Designing a minibinder against a Natrinema protein

The target is a twin-arginine translocation signal domain-containing protein from Natrinema.

Target sequence: MSENDEGRSRRNVLKTSAATVAAGVGTVAAVGTASASDWGIDVGDQVQAWGDFGYAPGWENSDRSGEWTEINHSWAGYVQAIADDDGTTVYKVDWHKLDNDWWIADRFVREI

Starting binder sequence: SYPVIWRQMLRDMRAVRGSPAGLRRIMEKYARRLGMESDLAAVKKAAGGDISKETKNFQDAVYDFMVANQ

Computed backbone of the complex, before any changes:
């Protein structure tokens, strides 16, 4: 599991070190290899919906499928999960104004 | 204005969200309204019949278009 970079002794390790973390084991999916602390928004962060036009789509599923709703600007919530959908980072957010968590694309949120 | 059209499109799509035919009709309506018929055709081709992919990608295309032209 853990790749310990202990200096430069790993030069001859197989290059297939891009680990795909199984999504069901309680780690952030490694599809993007993103560390939340290095790339902005993390699970547990508070975010606000935003954008140029007042509303954003919020989706039932992390692949932006299923039921969906309109998320108003200035609504806020806590990030519950992070995923990648076709190269787009999406966040599952527990929106204060809504009864359900809804997934939203990164272009429509900012950390607050 | 773009904010009004954007909201109208999202609301129209939500109203028919259980109907692939309904969603395609709404996408065609807004593509005509915005002059994005070629963009919709490309989105349909790339989605390969997957209505969820078609819908999300068209919404993204509309948003990009509106930001670029506002």
């Amino acid at each position: 599991m853990s790749e310990n970079d202990e200096g430069r002794s790993r030069r001859n390790v197989l290059k297939t070190s891009a680990a795909t973390v199984a999504a069901g084991v309680g780690t952030v999916a490694a599809v993007g290899t993103a560390s939340a602390s290095d790339w902005g928004i993390d699970v547990g962060d508070q975010v606000q919906a935003w954008g140029d036009f007042g509303y954003a789509p919020g989706w039932e599923n992390s692949d932006r499928s299923g039921e969906w709703t309109e998320i108003n600007h200035s609504w806020a919530g806590y990030v519950q999960a992070i995923a990648d959908d076709d190269g787009t980072t999406v966040y599952k957010v527990d929106w204060h104004k809504l009864d359900n968590d809804w997934w939203i694309a990164d272009r429509f949120v900012r950390e607050i | 204005s773009y904010p009004v059209i954007w909201r109208q499109m999202l609301r129209d799509m939500r109203a028919v969200r259980g109907s692939p035919a309904g969603l395609r009709r709404i996408m065609e309506k807004y593509a005509r309204r915005l002059g994005m018929e070629s963009d919709l055709a490309a989105v349909k081709k790339a989605a390969g019949g997957d209505i969820s992919k078609e819908t999300k990608n068209f919404q993204d295309a509309v948003y990009d278009f509106m930001v670029a032209n506002q």

All structures and outcomes described here are computed predictions, and none has been tested by experiment.

The first variant carries Leu10Met, in helix 1 of the binder, and against the starting design it is computed to be negative for binding. Leu10 rests against Tyr55, Ala56, Pro57 and Trp68 of the target, a largely nonpolar patch. Methionine is also nonpolar, but longer and more flexible, and it may fit the space less well. The variant cannot be placed on the target with confidence, so there are no new contacts to check that idea against. The starting design remains the incumbent, the best design so far.

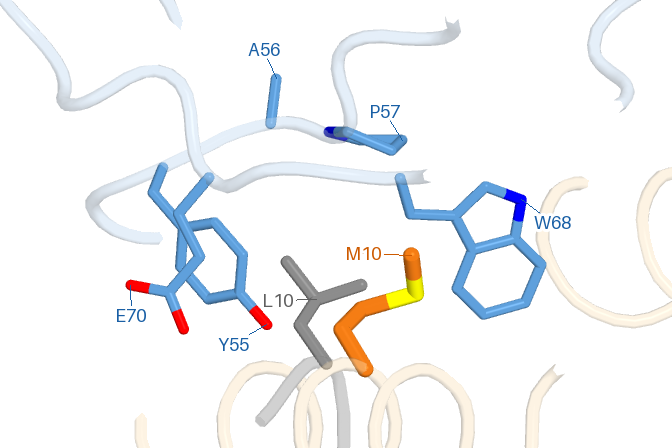
Leu10Met beside target residues Tyr55, Ala56, Pro57 and Trp68, with the old side chain in gray, the new one in orange and the target's residues in blue. Each close-up shows one of several predicted models, with close polar atoms joined by dashes; the description keeps to bonds found in a majority of the models.

The predicted outcome of Tyr63Glu, in binder helix 4, is a large loss of binding. The tyrosine lies against the target's Phe53, Arg107 and Phe108 and hydrogen bonds to the backbone of Asp52. With glutamate, no reliable binding geometry emerges. The mutation takes a ring away from aromatic neighbours and would bring a negative charge near the target's Asp52, and either could plausibly be costly. Tyr63 stays.

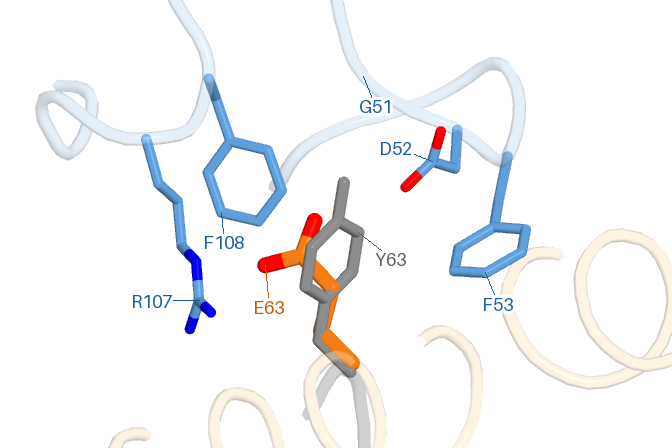
Tyr63Glu, superimposed on the earlier design's pose, with target residues Asp52, Phe53, Arg107 and Phe108.

The modelled effect of Arg17Tyr, in a binder loop, is an improvement in binding over the incumbent. Arg17 touches the target's Glu67 and Trp68 and forms a salt bridge with Glu67. Tyrosine gives up the salt bridge but keeps both neighbours and also covers the target's Gly66. A flat ring can lie well over the exposed backbone of a glycine, which may be worth more here than the charge pair.

Other contacts shift too. The binder's Leu10 gains a backbone hydrogen bond to target Trp68 while leaving Tyr55 and Ala56. Binder residues Thr55 and Lys56 meet the target's Trp68 and Trp59, respectively, and binder Trp6 leaves target Phe108. The benefit therefore need not be entirely local. Arg17Tyr is carried forward.

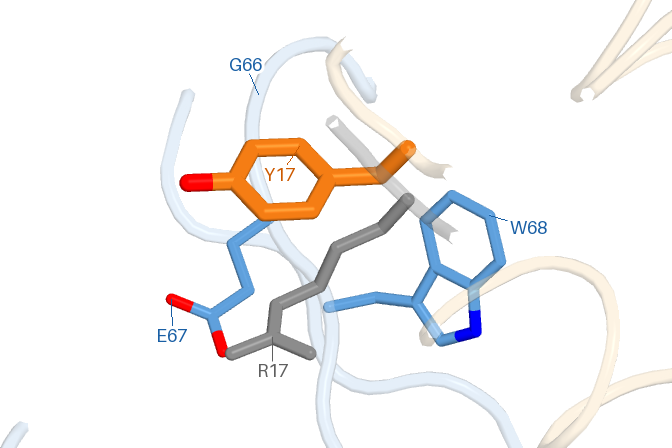
Arg17Tyr with target residues Gly66, Glu67 and Trp68.

After Gln70Phe, at the binder's C-terminal end, the predicted affinity is much lower. In the incumbent, Gln70 sits against the target's Phe53 and hydrogen bonds to Asp52. Phenylalanine could in principle pair with that ring, but it is bulkier and its side chain cannot make the hydrogen bond. This suggests that the polar amide matters, although the variant's placement is too uncertain to show what changes. Gln70 is retained.

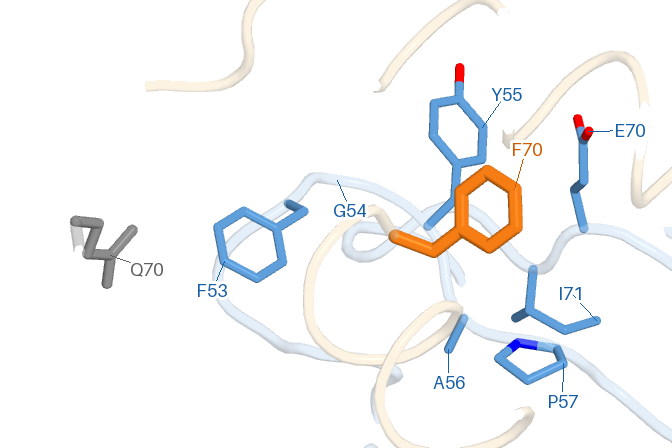
Gln70Phe, overlaid on the earlier design's pose, with target residues including Phe53, Gly54 and Tyr55.

Leu10Gly, back in helix 1, is computed to be positive for binding relative to the incumbent. By now Leu10 touches the target's Pro57 and makes a backbone hydrogen bond to Trp68, whereas the glycine backbone bonds to target Tyr55. The binder's Trp6 gains its own backbone hydrogen bond to Tyr55 and settles against Tyr55 and Pro57, while binder Arg7 loses its hydrogen bond to Tyr55.

Glycine usually costs a helix some stability. The likely compensation here is that removing the side chain lets helix 1 sit differently on the target, with Trp6 taking over surface that leucine had occupied. Leu10Gly joins Arg17Tyr in the incumbent.

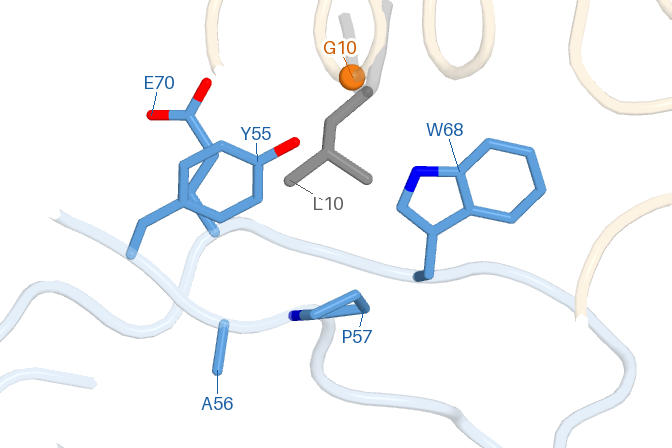
Leu10Gly with target residues Tyr55, Ala56, Pro57 and Trp68.

The expected outcome of Arg7Lys, also in helix 1, is a loss of binding. In the incumbent, Arg7 lies along the target's Tyr55, forms a salt bridge with Glu70, and hydrogen bonds to Asn72 and the backbone of Gly54. Lysine keeps only the salt bridge, and the binder's Arg11 also loses its packing and salt bridge with Glu70. Charge alone is apparently insufficient, probably because a lysine amine cannot span several partners as the broad guanidinium group does. Arg7 stays.

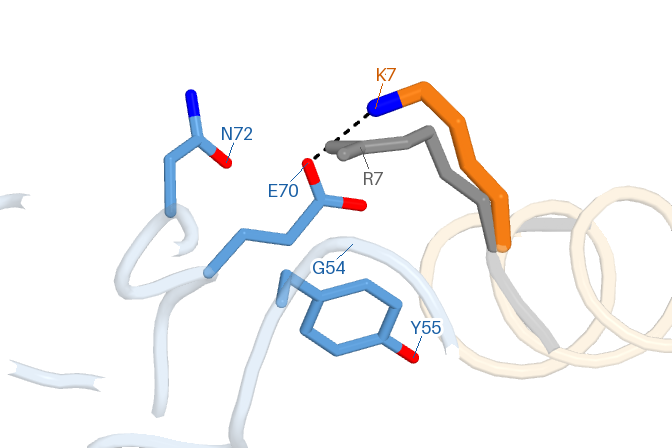
Arg7Lys with target residues Gly54, Tyr55, Glu70 and Asn72.

One helical turn along, the predicted effect of Arg11His is a reduction in binding. Arg11 rests against the target's Glu70 and forms a salt bridge with it. Histidine maintains contact, but through a hydrogen bond in place of the ion pair. Being shorter and mostly neutral, it is presumably a poorer partner for the carboxylate. The incumbent is unchanged.

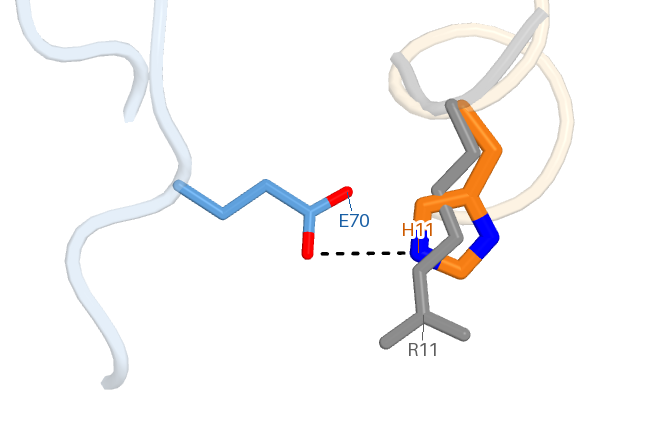
Arg11His with target residue Glu70.

With Arg11Leu at the same position, the modelled affinity is far lower than the incumbent's. Leucine only grazes the target's Glu70, and the binder's Arg7 loses its hydrogen bonds to target Asn72 and the Gly54 backbone. The series at position 11 makes chemical sense: a salt bridge to Glu70 does best, a hydrogen bond less well, and a side chain capable of neither does worst. Arg11 may also help keep Arg7 in position, and it is retained.

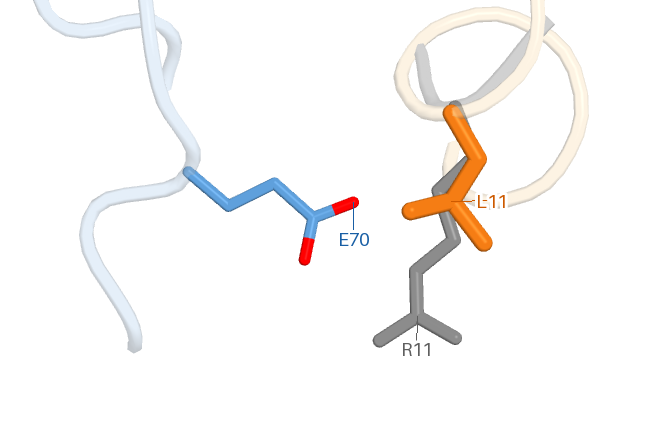
Arg11Leu with target residue Glu70.

Asp60Glu, in helix 4, is computed to be essentially flat for binding. Both acids form salt bridges with the target's Arg64 and Arg107, whose long, flexible side chains can probably accommodate the extra methylene. Elsewhere, the binder's Arg7 gains packing against target Glu70 and loses its hydrogen bond to the Gly54 backbone. With no clear advantage from the mutation, the incumbent keeps Asp60.

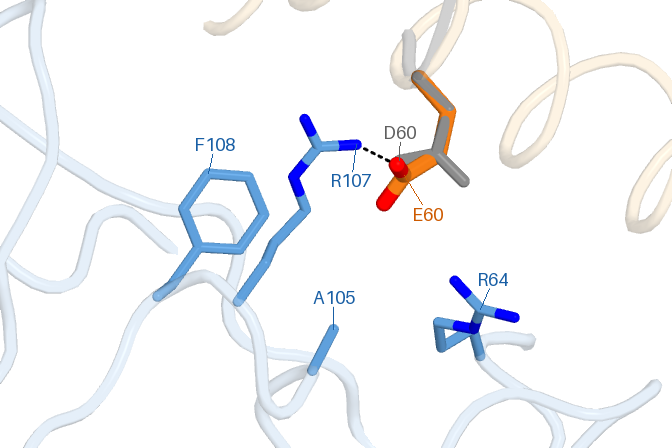
Asp60Glu with target residues Arg64, Ala105, Arg107 and Phe108.

The predicted outcome of Gly10Ser, in helix 1, is a large loss of binding. The glycine's backbone hydrogen bond to target Tyr55 disappears, and serine offers only a glancing contact with Trp68. The binder's Trp6 loses the backbone hydrogen bond to Tyr55 and the Pro57 contact that arrived with glycine, and binder Arg7 lets go of the target's Gly54 backbone.

Even a small side chain seems to disturb the seating that glycine permits. Size is unlikely to be the whole story, since leucine was workable here, but leucine supplied nonpolar contacts of its own that serine does not. Gly10 stays.

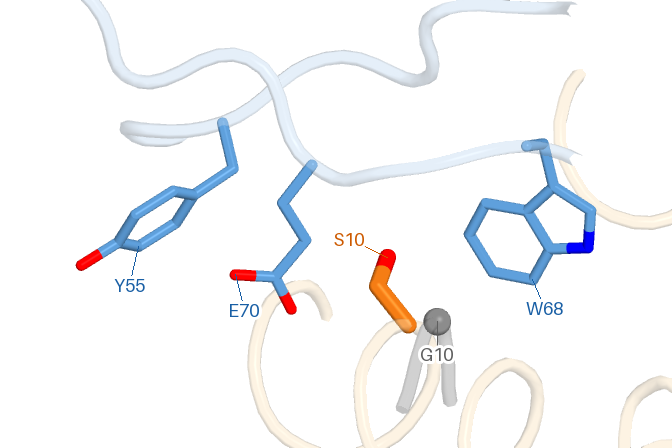
Gly10Ser with target residues Tyr55, Trp68 and Glu70.

Judged against the incumbent, the modelled effect of Pro3Ala on binding is about neutral. This residue lies near the start of helix 1, and proline and alanine both touch the target's Phe53. A small nonpolar surface appears sufficient, with no evident need for the proline ring. The mutation is not carried forward.

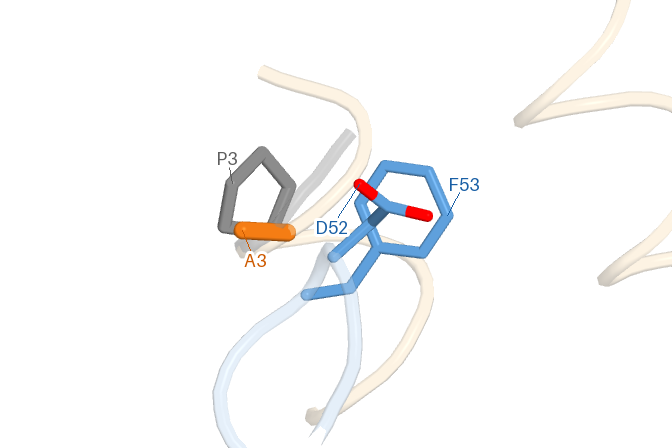
Pro3Ala with target residues Asp52 and Phe53.

After Tyr63His, in helix 4, the affinity is predicted to be lower. The incumbent's tyrosine hydrogen bonds to both the backbone and the side chain of target Asp52, and lies against Phe53, Arg107 and Phe108. Histidine still meets the phenylalanines but loses Asp52 and Arg107. The penalty is milder than it was for glutamate, which suggests that a ring does part of the job and that tyrosine's reach and hydroxyl do the rest. Tyr63 is kept.

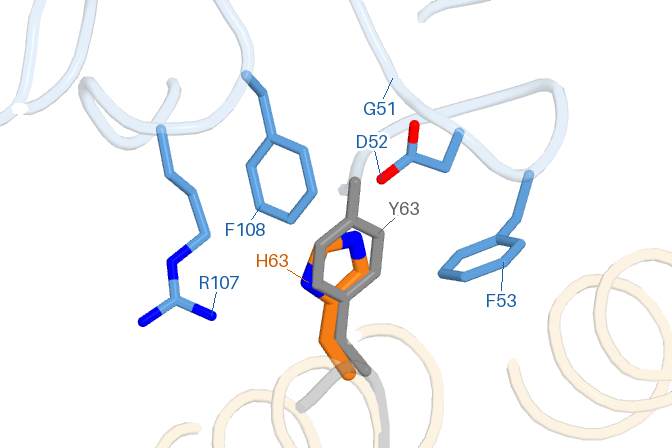
Tyr63His with target residues Asp52, Phe53, Arg107 and Phe108.

Arg7Ser, in helix 1, is computed to be strongly negative for binding. Serine scarcely reaches the target's Tyr55 and Glu70, and the arginine's salt bridge and hydrogen bonds are gone. As with lysine, the binder's Arg11 also loses its hold on Glu70, another hint that these arginines support each other. Lysine at least preserved a charge pair, which may explain its smaller penalty. The incumbent stands.

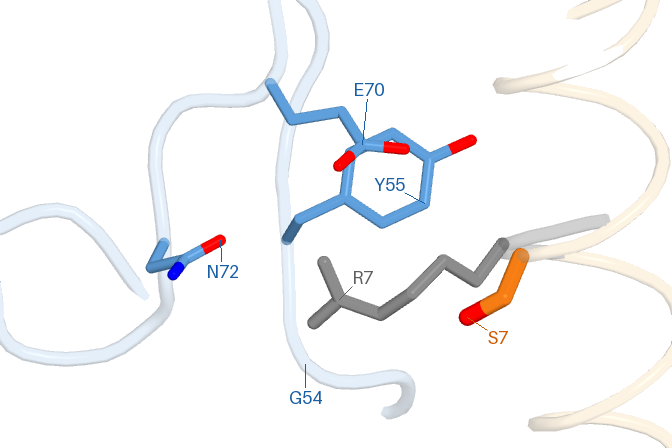
Arg7Ser with target residues Gly54, Tyr55, Glu70 and Asn72.

The expected outcome of Thr55Val, in binder helix 4, is a gain in binding. Threonine makes only marginal contact with the target's Trp59, whereas valine sits properly against it. The side chains have nearly the same shape, but valine has a methyl in place of the hydroxyl, probably a better match for the indole ring. The gain comes even though binder Trp6 loses contact with target Pro57 and binder Tyr63 loses its hydrogen bond to the Asp52 side chain, keeping the one to the backbone. Thr55Val becomes part of the incumbent.

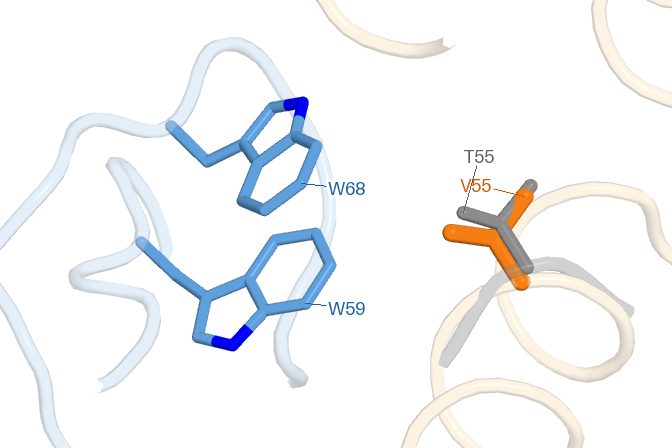
Thr55Val with target residues Trp59 and Trp68.

Against this incumbent, the predicted effect of Arg7Ile, in helix 1, is a large reduction in binding. Isoleucine still lies against the target's Tyr55 but cannot reproduce the arginine's polar bonds to Gly54, Glu70 and Asn72, and binder Arg11 no longer packs against Glu70. Farther away, binder Trp6 and Tyr63 recover the contacts they had just lost, binder Lys56 trades a hydrogen bond to the target's Asp63 backbone for packing against Asp85, and binder Gln70 loses its bond to Asp52. Together with lysine and serine, this points to the whole polar network as the value of Arg7, which stays.

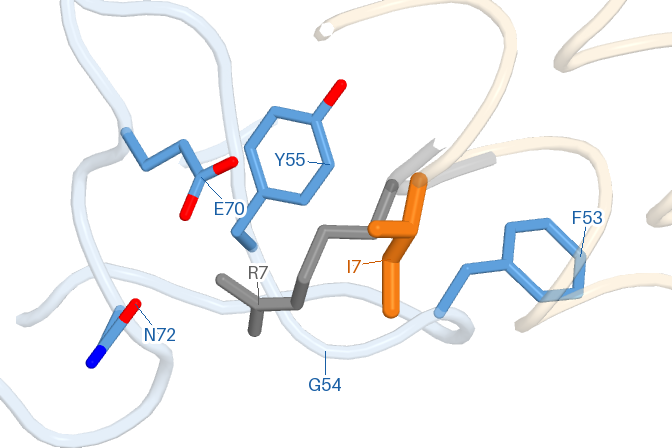
Arg7Ile with target residues Gly54, Tyr55, Glu70 and Asn72.

After Met13Phe, in helix 1, the computed affinity is lower. Methionine only brushes the target's Trp68, and phenylalanine makes fuller contact with it. Binder Trp6 also gains contact with target Pro57, and hydrogen bonds appear from the binder's Gly10 backbone to target Tyr55 and from binder Tyr63 to target Asp52, while binder Gln70 loses its bond to Asp52. These mostly look like favourable changes, so the contacts do not explain the result. Met13 is retained.

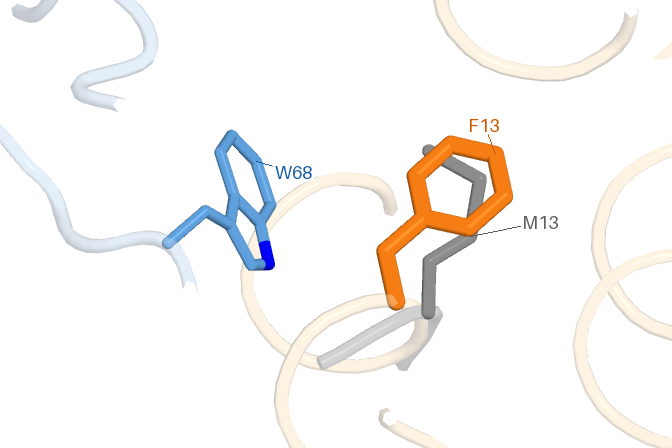
Met13Phe with target residue Trp68.

The best design overall combines Leu10Gly, Arg17Tyr and Thr55Val. It is predicted to bind far better than the starting design, and its interface is modelled with confidence.

Final binder sequence: SYPVIWRQMGRDMRAVYGSPAGLRRIMEKYARRLGMESDLAAVKKAAGGDISKEVKNFQDAVYDFMVANQ

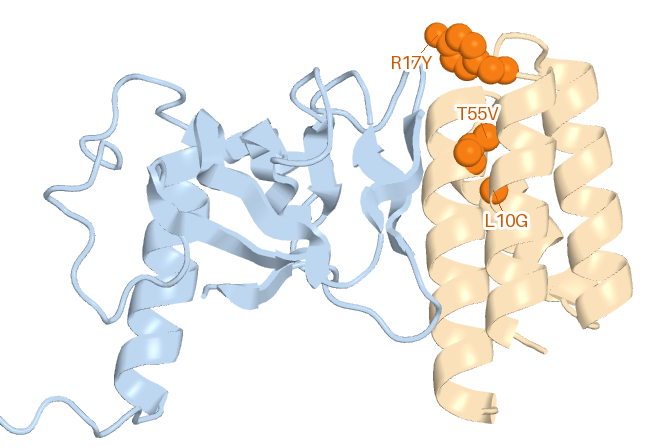
The whole final complex, with the target in pale blue, the binder in pale orange and the side chains that differ from the start as orange spheres.

Along binder helix 1, the predictions favor arginine at both positions 7 and 11, each paired with the target's Glu70, with Arg7 also reaching Gly54, Tyr55 and Asn72. They favor glycine at position 10. It makes no direct contact in the final model, so its value probably lies in letting binder Trp6 settle against target Tyr55. In the binder loop, tyrosine is preferred to arginine at position 17, where it covers the target's Gly66 and Glu67 and finally hydrogen bonds to the Glu67 backbone.

Along helix 4, they favor nonpolar valine at position 55 against target Trp59, and tyrosine at position 63, with its ring among the target's Phe53, Arg107 and Phe108 and a hydrogen bond to Asp52. Either acid serves at position 60, opposite the target's Arg64 and Arg107. Binder Lys56 pairs with target Asp85 and Asp86, and binder Asp64 with target Arg107, though neither position was varied. The target's Phe53 is surrounded by the binder's Tyr2, Pro3, Trp6, Tyr63, Met66, Val67 and Gln70, and alanine does about as well as proline at position 3.

The predictions argue against replacing the binder's Arg7 or Arg11, even with lysine at position 7, and against restoring a side chain at position 10, shortening Tyr63 or making it acidic, and putting phenylalanine at position 13 or 70. Added bulk is no dependable route to better predicted binding on this target, where the favored design keeps its main polar networks and adjusts the fit around them.